# A minibinder against a PIN-family toxin

The starting design is a helical minibinder of 91 residues that lays its fourth helix along the target, with support from helix 2 and the preceding loop. The target is a putative PIN-family toxin component of a toxin-antitoxin system from Kosmotogaceae, or possibly one domain of it.

Target sequence: MRIVLDTNVLVSALINPYGKPAAVLNAILSRFVVPCYDARIIDEYERVLRRPRFQFSNDDIRSLLDFFLREGSFGSPEPVSIKLPDLSDLPFVEVARASGAPIVTGNAKHFPENLARVMSPAMLVDVIHKRY

Starting binder: MSEDMERRIDRALELLYSFPGFGEEDQEFLDELFGEMSEEEFEEFLRRALARARERGMSERELEDARFTLKLWYRMYRRHYRRVLRERRRR

A model of the two together, with the target as the first chain:
Amino acid sequence: MRIVLDTNVLVSALINPYGKPAAVLNAILSRFVVPCYDARIIDEYERVLRRPRFQFSNDDIRSLLDFFLREGSFGSPEPVSIKLPDLSDLPFVEVARASGAPIVTGNAKHFPENLARVMSPAMLVDVIHKRY
Amino acid sequence: MSEDMERRIDRALELLYSFPGFGEEDQEFLDELFGEMSEEEFEEFLRRALARARERGMSERELEDARFTLKLWYRMYRRHYRRVLRERRRR
């Protein structure tokens, strides 16, 4: 199953091992779920994860991003001329449309449903549990 | 080493391959296992876990993946434990 992973879900997974975001990350690590991305998305992951307040190890960040690059699905989506509440979300919408994969996010309000399919971390975990 | 630690190693190895998004009991298990574990204790745990995984016939690629995941889990639960301690001290 392929997804487009919102940066905030990735951050939440690394901070709180008890939440549904962590379950999504574990599904990716186990290769049940394949993350779809482009260079802009990977750059955002790195930039956000390196913020000093999170105190993540640089080696751990690099290892995680190397895993995404090795095991995930890289795309080169066509630009979409649209207005979004937050333009930084545009790469996620563009990759989701090109891949057909849902965006997994806790902030569905950022992603108009007519542009791409959206799922919460909890919804994805339920789908995984029913399918396997 | 105690039989309890051997059982913990076995359970951690099973979680690597059995059920992504494992339940609350599995999260609590990893929290109890890694939360208070020092880096020196974790390195010994990892060495022994990988030795047991090799005995089970895991390839070098599978061992490398297990190392990455166990290390990531350790860092996640260790960070969570330290955050909880800091919050308690502020009260």
């Amino acid at each position: 199953m392929r997804i487009v992973l919102d940066t905030n879900v990735l951050v939440s997974a690394l901070i709180n091992p008890y939440g549904k975001p962590a379950a999504v990350l574990n599904a990716i690590l186990s290769r049940f779920v394949v993350p779809c991305y482009d260079a802009r998305i990977i750059d955002e992951y790195e930039r956000v994860l390196r913020r000093p307040r999170f105190q993540f190890s640089n080696d751990d960040i690099r290892s995680l991003l190397d895993f995404f690059l090795r095991e995930g699905s890289f795309g080169s989506p066509e630009p979409v001329s649209i207005k979004l509440p937050d333009l930084s979300d545009l790469p996620f919408v563009e990759v989701a449309r090109a891949s057909g994969a849902p965006i997994v996010t806790g902030n569905a309000k950022h992603f108009p449903e007519n542009l791409a399919r959206v799922m919460s971390p909890a919804m994805l975990v339920d789908v995984i549990h029913k399918r396997y | 080493m105690s039989e309890d630690m051997e059982r913990r190693i076995d359970r951690a190895l099973e979680l690597l391959y059995s059920f992504p998004g494992f339940g609350e009991e599995d999260q609590e298990f990893l929290d109890e296992l890694f939360g208070e574990m020092s880096e020196e204790e974790f390195e010994e745990f990892l060495r022994r876990a990988l030795a047991r995984a090799r005995e089970r016939g895991m390839s070098e690629r599978e061992l490398e993946d297990a190392r990455f995941t166990l290390k990531l889990w350790y860092r996640m639960y260790r960070r969570h434990y330290r955050r909880v301690l800091r919050e308690r001290r502020r009260r």

Helix 4 runs from the target's Arg70 and Glu71, past its nonpolar Leu29 and Phe67, to its Pro17 and Tyr18, where helix 2 also arrives. All structures and outcomes here are a model's predictions, not laboratory measurements. Each step makes replacements in the binder and is compared with the baseline, the best design so far.

## Helix 2 and the face of helix 4

What happens with Asp31 to Glu, Arg61 to Glu and Met76 to Ser? Asp31 hydrogen-bonds to target Tyr18, Arg61 pairs with target Glu71, and Met76 rests against target Leu14 and Pro17. The step is predicted to be strongly deleterious, and no reliable placement of the binder emerges. Facing Glu71 with another acid and removing nonpolar bulk could both contribute.

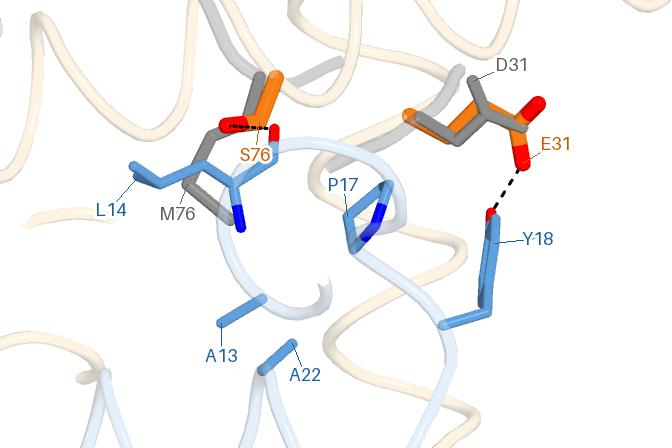
Met76 to Ser and Asp31 to Glu near target Leu14, Pro17 and Tyr18, with old side chains gray, new ones orange and target residues blue. Here and below, any dashes link polar atoms that lie close in one sampled model; some don't hold up in repeat predictions, and the text doesn't count them.

How does Asp31 to Glu fare alongside Leu16 to Phe? Asp31 bonds to target Tyr18, while Leu16 only grazes target Ser30. This pair is predicted to be deleterious. Both new residues keep the old contacts, so the interface offers no clear explanation.

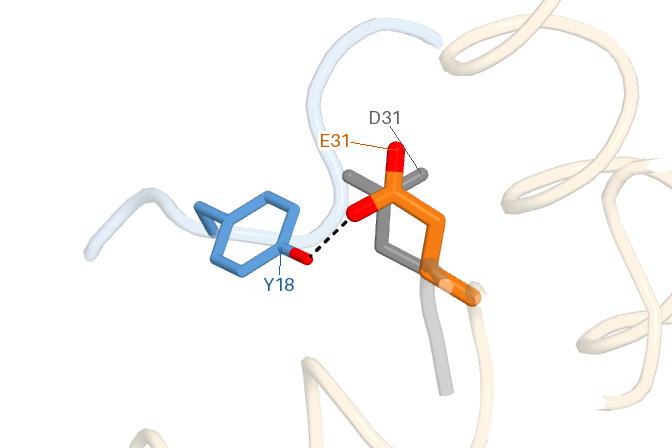
Asp31 to Glu beside target Tyr18.

What about Gln27 to His with Phe68 to Met? Gln27 touches target Tyr18 and bonds to the Pro17 backbone; Phe68 lies against target Leu29, Ser63, Leu64 and Phe67. The prediction is beneficial, and both replacements enter the baseline. His27 sits against Tyr18 with a backbone hydrogen bond, while Met68 retains only Ser63 and Phe67. A slimmer residue at 68 may let the helix settle, though His27 could equally be responsible.

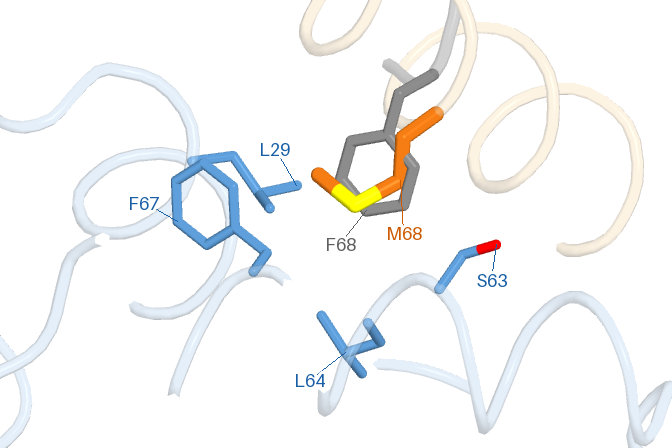
Phe68 to Met among target Leu29, Ser63, Leu64 and Phe67.

Does it matter if Tyr17 goes to Met and Asp31 to Thr? The binder's Tyr17 has no lasting contact, and Asp31 both touches and bonds to target Tyr18. The step is predicted to be neutral, so the baseline stays. Met17 is equally unengaged, and Thr31 keeps the hydrogen bond, suggesting that no charge is needed there.

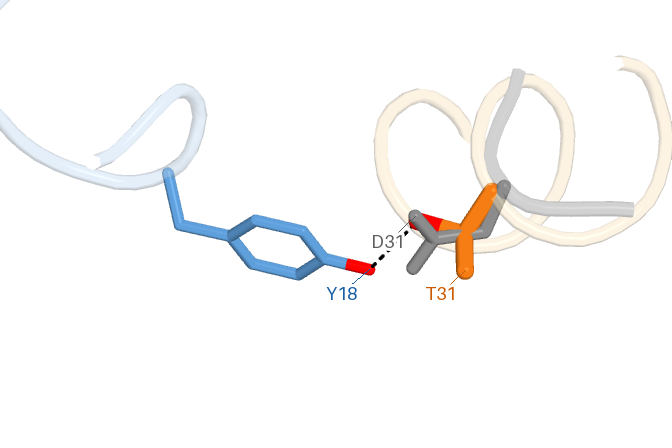
Asp31 to Thr next to target Tyr18.

And if Asp31 to Thr comes with Gly21 to Pro and Asp65 to Asn? Besides Asp31's bond to target Tyr18, Gly21 skims target Ala23, and Asp65 touches target Phe67 and forms salt bridges with Arg31 and Arg70. These are predicted to be beneficial, and all three are kept. Thr31 holds its bond, Pro21 brushes Ala23 and His129, and Asn65 stays against Phe67 while hydrogen-bonding to Arg70 and Glu71. An amide may suit these mixed charges, and proline may stiffen the loop, but neither is tested alone.

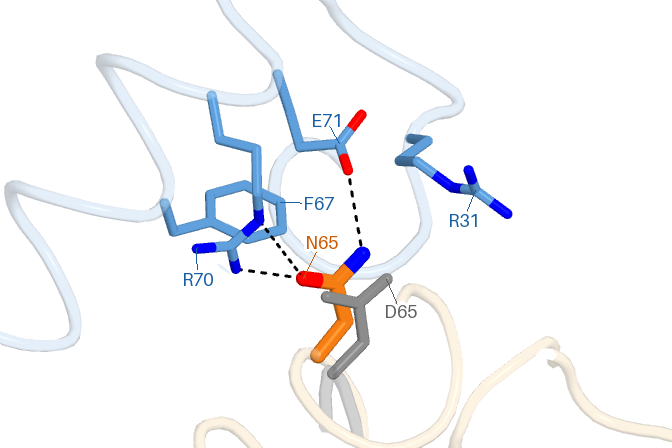
Asp65 to Asn near target Arg31, Phe67, Arg70 and Glu71.

## The loop and both ends of helix 4

What follows from Pro20 to Glu, Glu62 to Leu and His80 to Glu? Pro20 grazes target His129, Glu62 pairs with target Arg31, and His80 rests on target Pro17 and Tyr18. The predicted effect is strongly deleterious. The binder shifts to another pose, with Glu20 near target Ser73 and Phe74, Leu62 against Ser76, and Glu80 near Arg70. Losing contacts at both ends of helix 4 plausibly unseats it.

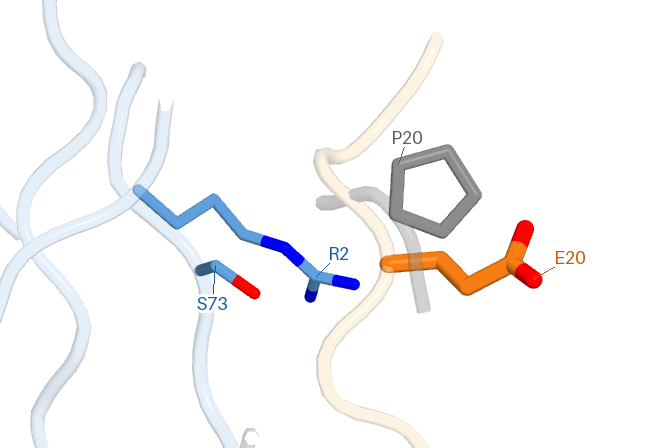
Pro20 to Glu with target Arg2 and Ser73, the earlier binder superimposed on the variant's pose.

Is anything changed by Tyr17 to Gln alone? The tyrosine now lightly touches target Phe32. This replacement is predicted to be neutral and is not kept. Gln17 finds no regular partner, so the position seems peripheral.

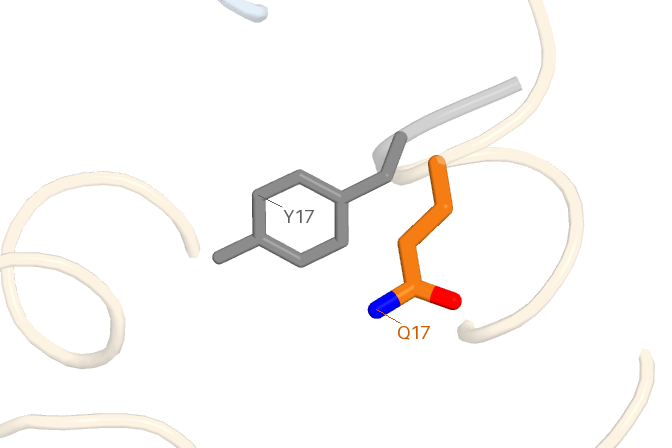
Tyr17 to Gln, with no target residue close enough to draw.

How does helix 4 take Asn65 to Tyr, Met68 to Ser and Arg79 to Leu? Asn65 bonds to target Arg70 and Glu71, Met68 now spans target Leu29, Ser63, Leu64 and Phe67, and Arg79 lies loosely around target Phe56. Together they are predicted to be strongly deleterious. Tyr65 lies against target Leu29 and Ser30, Ser68 loses contact, and Leu79 meets Phe56. The likely cost is losing hydrogen bonds and nonpolar contact together.

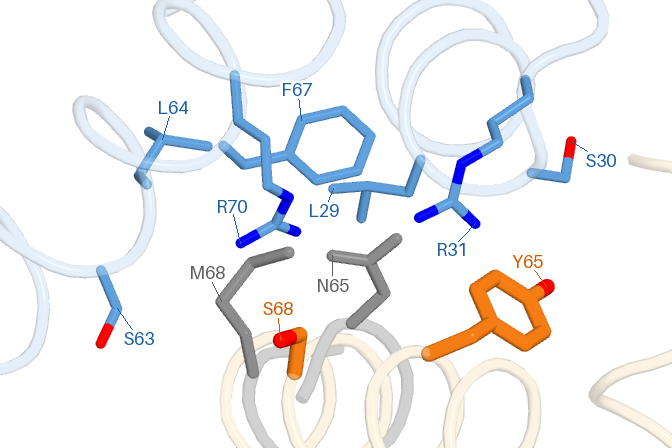
Asn65 to Tyr and Met68 to Ser near target Leu29, Ser30, Phe67 and Arg70.

What do Phe19 to Tyr and His27 to Arg bring? Phe19 nestles against target Phe32, Ile128 and Tyr132, and His27 against target Tyr18. The change is predicted to be deleterious. Arg27 preserves the histidine's contacts, while Tyr19 loses Ile128. A hydroxyl may fit poorly in that nonpolar patch, although contacts also appear elsewhere and the cause is uncertain.

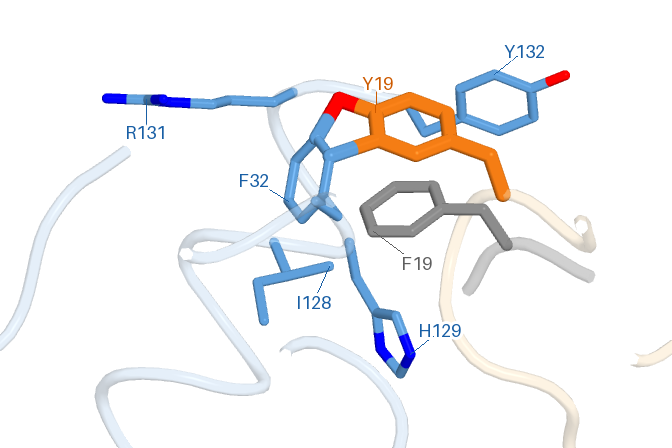
Phe19 to Tyr near target Phe32, Ile128 and Tyr132.

## The middle of helix 4 and its surroundings

What comes of Met68 to Arg with Lys71 to Tyr? Met68 occupies the patch by target Leu29 and Phe67, and Lys71 just reaches target Asp60. This step is predicted to be deleterious. Tyr71 remains marginal. Arg68 bonds to target Ser63 but brings its charge near target Arg70, and the binder's Asn65 loses its bond to target Glu71. Repulsion may outweigh the new hydrogen bonds.

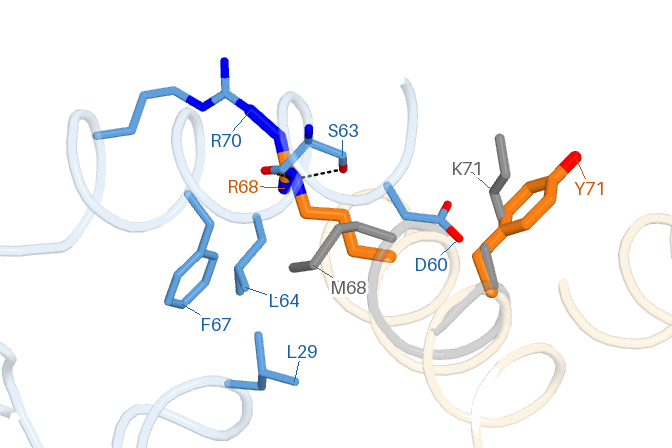
Met68 to Arg and Lys71 to Tyr near target Asp60, Ser63, Phe67 and Arg70.

How do Pro20 to Arg, Glu28 to Arg and Thr31 to Leu compare? Pro20 brushes target His129, Glu28 brushes target Tyr18, and Thr31 bonds to that tyrosine. The predicted result is neutral, leaving the baseline in place. Neither arginine engages, and the hydrogen bonds from positions 27 and 31 to Tyr18 disappear. Those bonds therefore look dispensable in this combination.

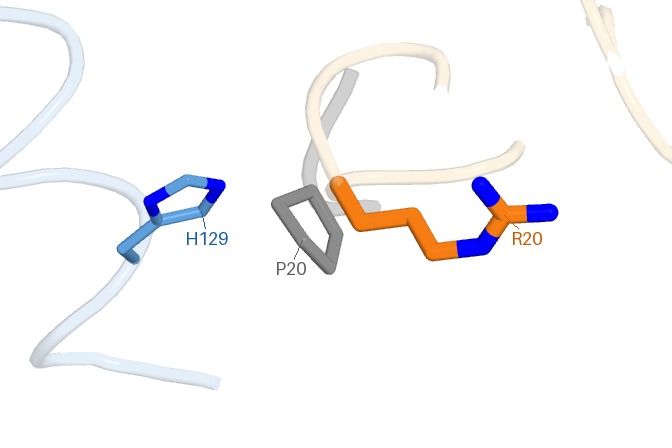
Pro20 to Arg near target His129.

What does Met68 to Val do by itself? Methionine reaches target Leu29, Ser63, Leu64 and Phe67. Valine is predicted to be beneficial and joins the baseline. It touches only Ser63, while the binder's Asn65 gains closer contact with target Glu71. A compact nonpolar side chain may let the helix seat better despite touching less itself.

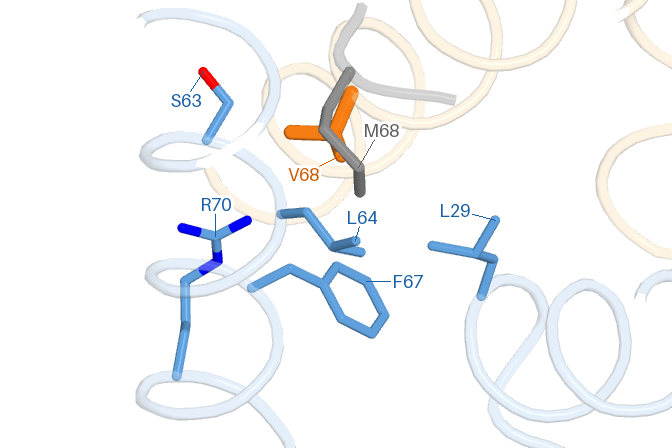
Met68 to Val among target Leu29, Ser63, Leu64, Phe67 and Arg70.

## The flanking contacts

Do Leu16 to Val and Gly23 to Ser make a difference? Leu16 skims target Ser30, and Gly23 has no regular partner. They are predicted to be neutral and are left behind. Val16 still skims Ser30 and Ser23 stays unengaged, as expected at the rim of an interface.

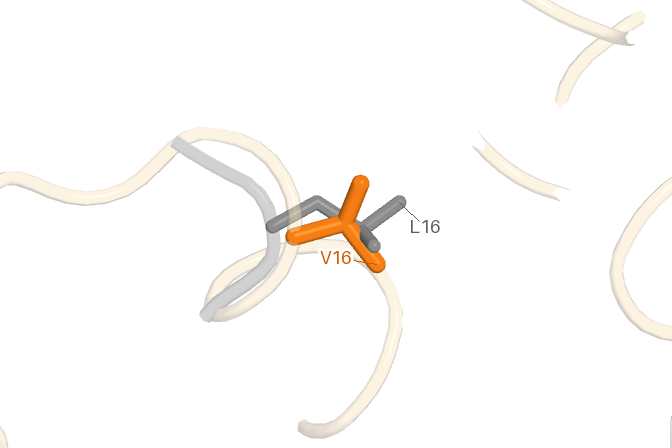
Leu16 to Val, with no target residue within drawing distance.

What of Glu62 to Arg, Asn65 to Ser and Tyr77 to Glu? Glu62 pairs with target Arg31, Asn65 bonds to target Arg70 and Glu71, and Tyr77 covers target Pro17 and Tyr18. The combination is predicted to be strongly deleterious, yielding no dependable pose. Repulsion from Arg31, serine's shorter reach and the missing aromatic ring are all plausible causes.

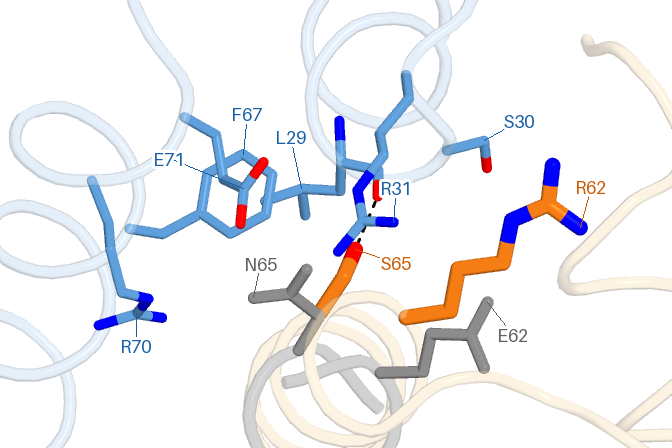
Asn65 to Ser and Glu62 to Arg near target Arg31, Phe67, Arg70 and Glu71.

What happens with Arg61 to Met, Arg79 to Ile and Arg83 to Gln? Arg61 pairs with target Glu71 and bonds to the Arg70 backbone, though it sits near the like charge of Arg31. Arg79 bonds to the backbone of target Leu14 and touches Phe56, while Arg83 grazes target Ile15 and Asn16. The step is predicted to be deleterious. Met61 leans on Arg70, Ile79 meets Phe54, and Gln83 loses touch. Nonpolar contact apparently fails to make up for the lost polar links.

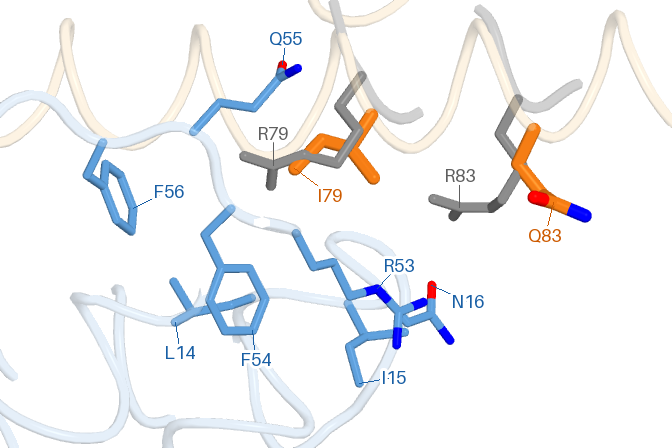
Arg79 to Ile and Arg83 to Gln near target Leu14, Ile15, Phe54 and Phe56.

How does the loop respond to Pro21 to Phe? The proline rests against target Val125. The replacement is predicted to be neutral, so proline stays. Phe21 also reaches target Ala23, Ala27, Ile128 and His129, but the binder's Glu62 loses its salt bridge to target Arg31. Covering more surface brings no evident gain here.

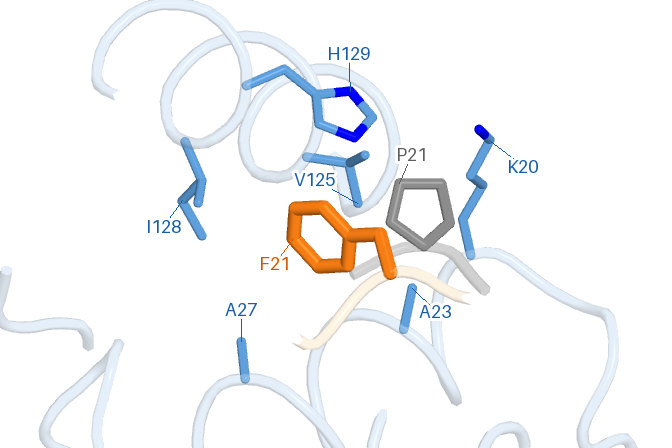
Pro21 to Phe near target Ala23, Ala27, Val125, Ile128 and His129.

And Glu28 to Arg on its own? Glu28 makes only glancing contact with target Tyr18. The charge reversal is predicted to be neutral and is not adopted. Arg28 makes the same light contact, suggesting that charge matters little here.

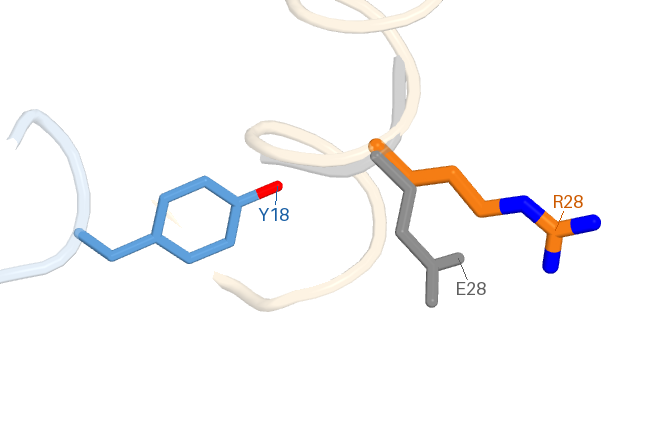
Glu28 to Arg beside target Tyr18.

## What the target asks of a binder

The best design carries Gly21 to Pro, Gln27 to His, Asp31 to Thr, Asp65 to Asn and Phe68 to Val. It is predicted to be far better than the start, with a confidently modelled interface.

Final binder: MSEDMERRIDRALELLYSFPPFGEEDHEFLTELFGEMSEEEFEEFLRRALARARERGMSERELENARVTLKLWYRMYRRHYRRVLRERRRR

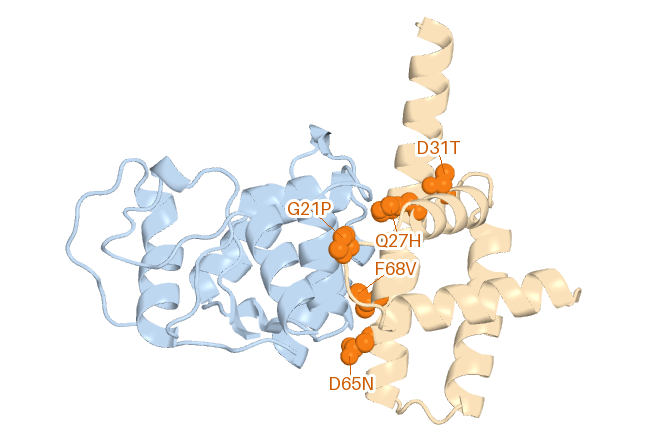
The whole final complex, with the target pale blue, the binder pale orange and side chains that differ from the start as orange spheres.

The predictions favor a binder carried by helix 4. At one end, Arg61, Glu62 and Asn65 complement the target's Arg31, Arg70 and Glu71. In the middle, position 68 prefers compact, nonpolar valine, the only gain traced to a single replacement, while Thr69 and Leu72 cover target Leu29. Farther along, nonpolar Met76 and the rings of Tyr77 and His80 cover the target's Leu14, Pro17 and Tyr18, with Arg79 bonding to nearby backbone. His27 and the loop's Phe19 add ring contacts alongside, whereas binder positions 17 and 28 appear tolerant.

The predictions argue against like charges facing the target's Arg31, Arg70 or Glu71, and against small polar or acidic residues in place of Met76, Tyr77 or His80, although these warnings all come from combined replacements.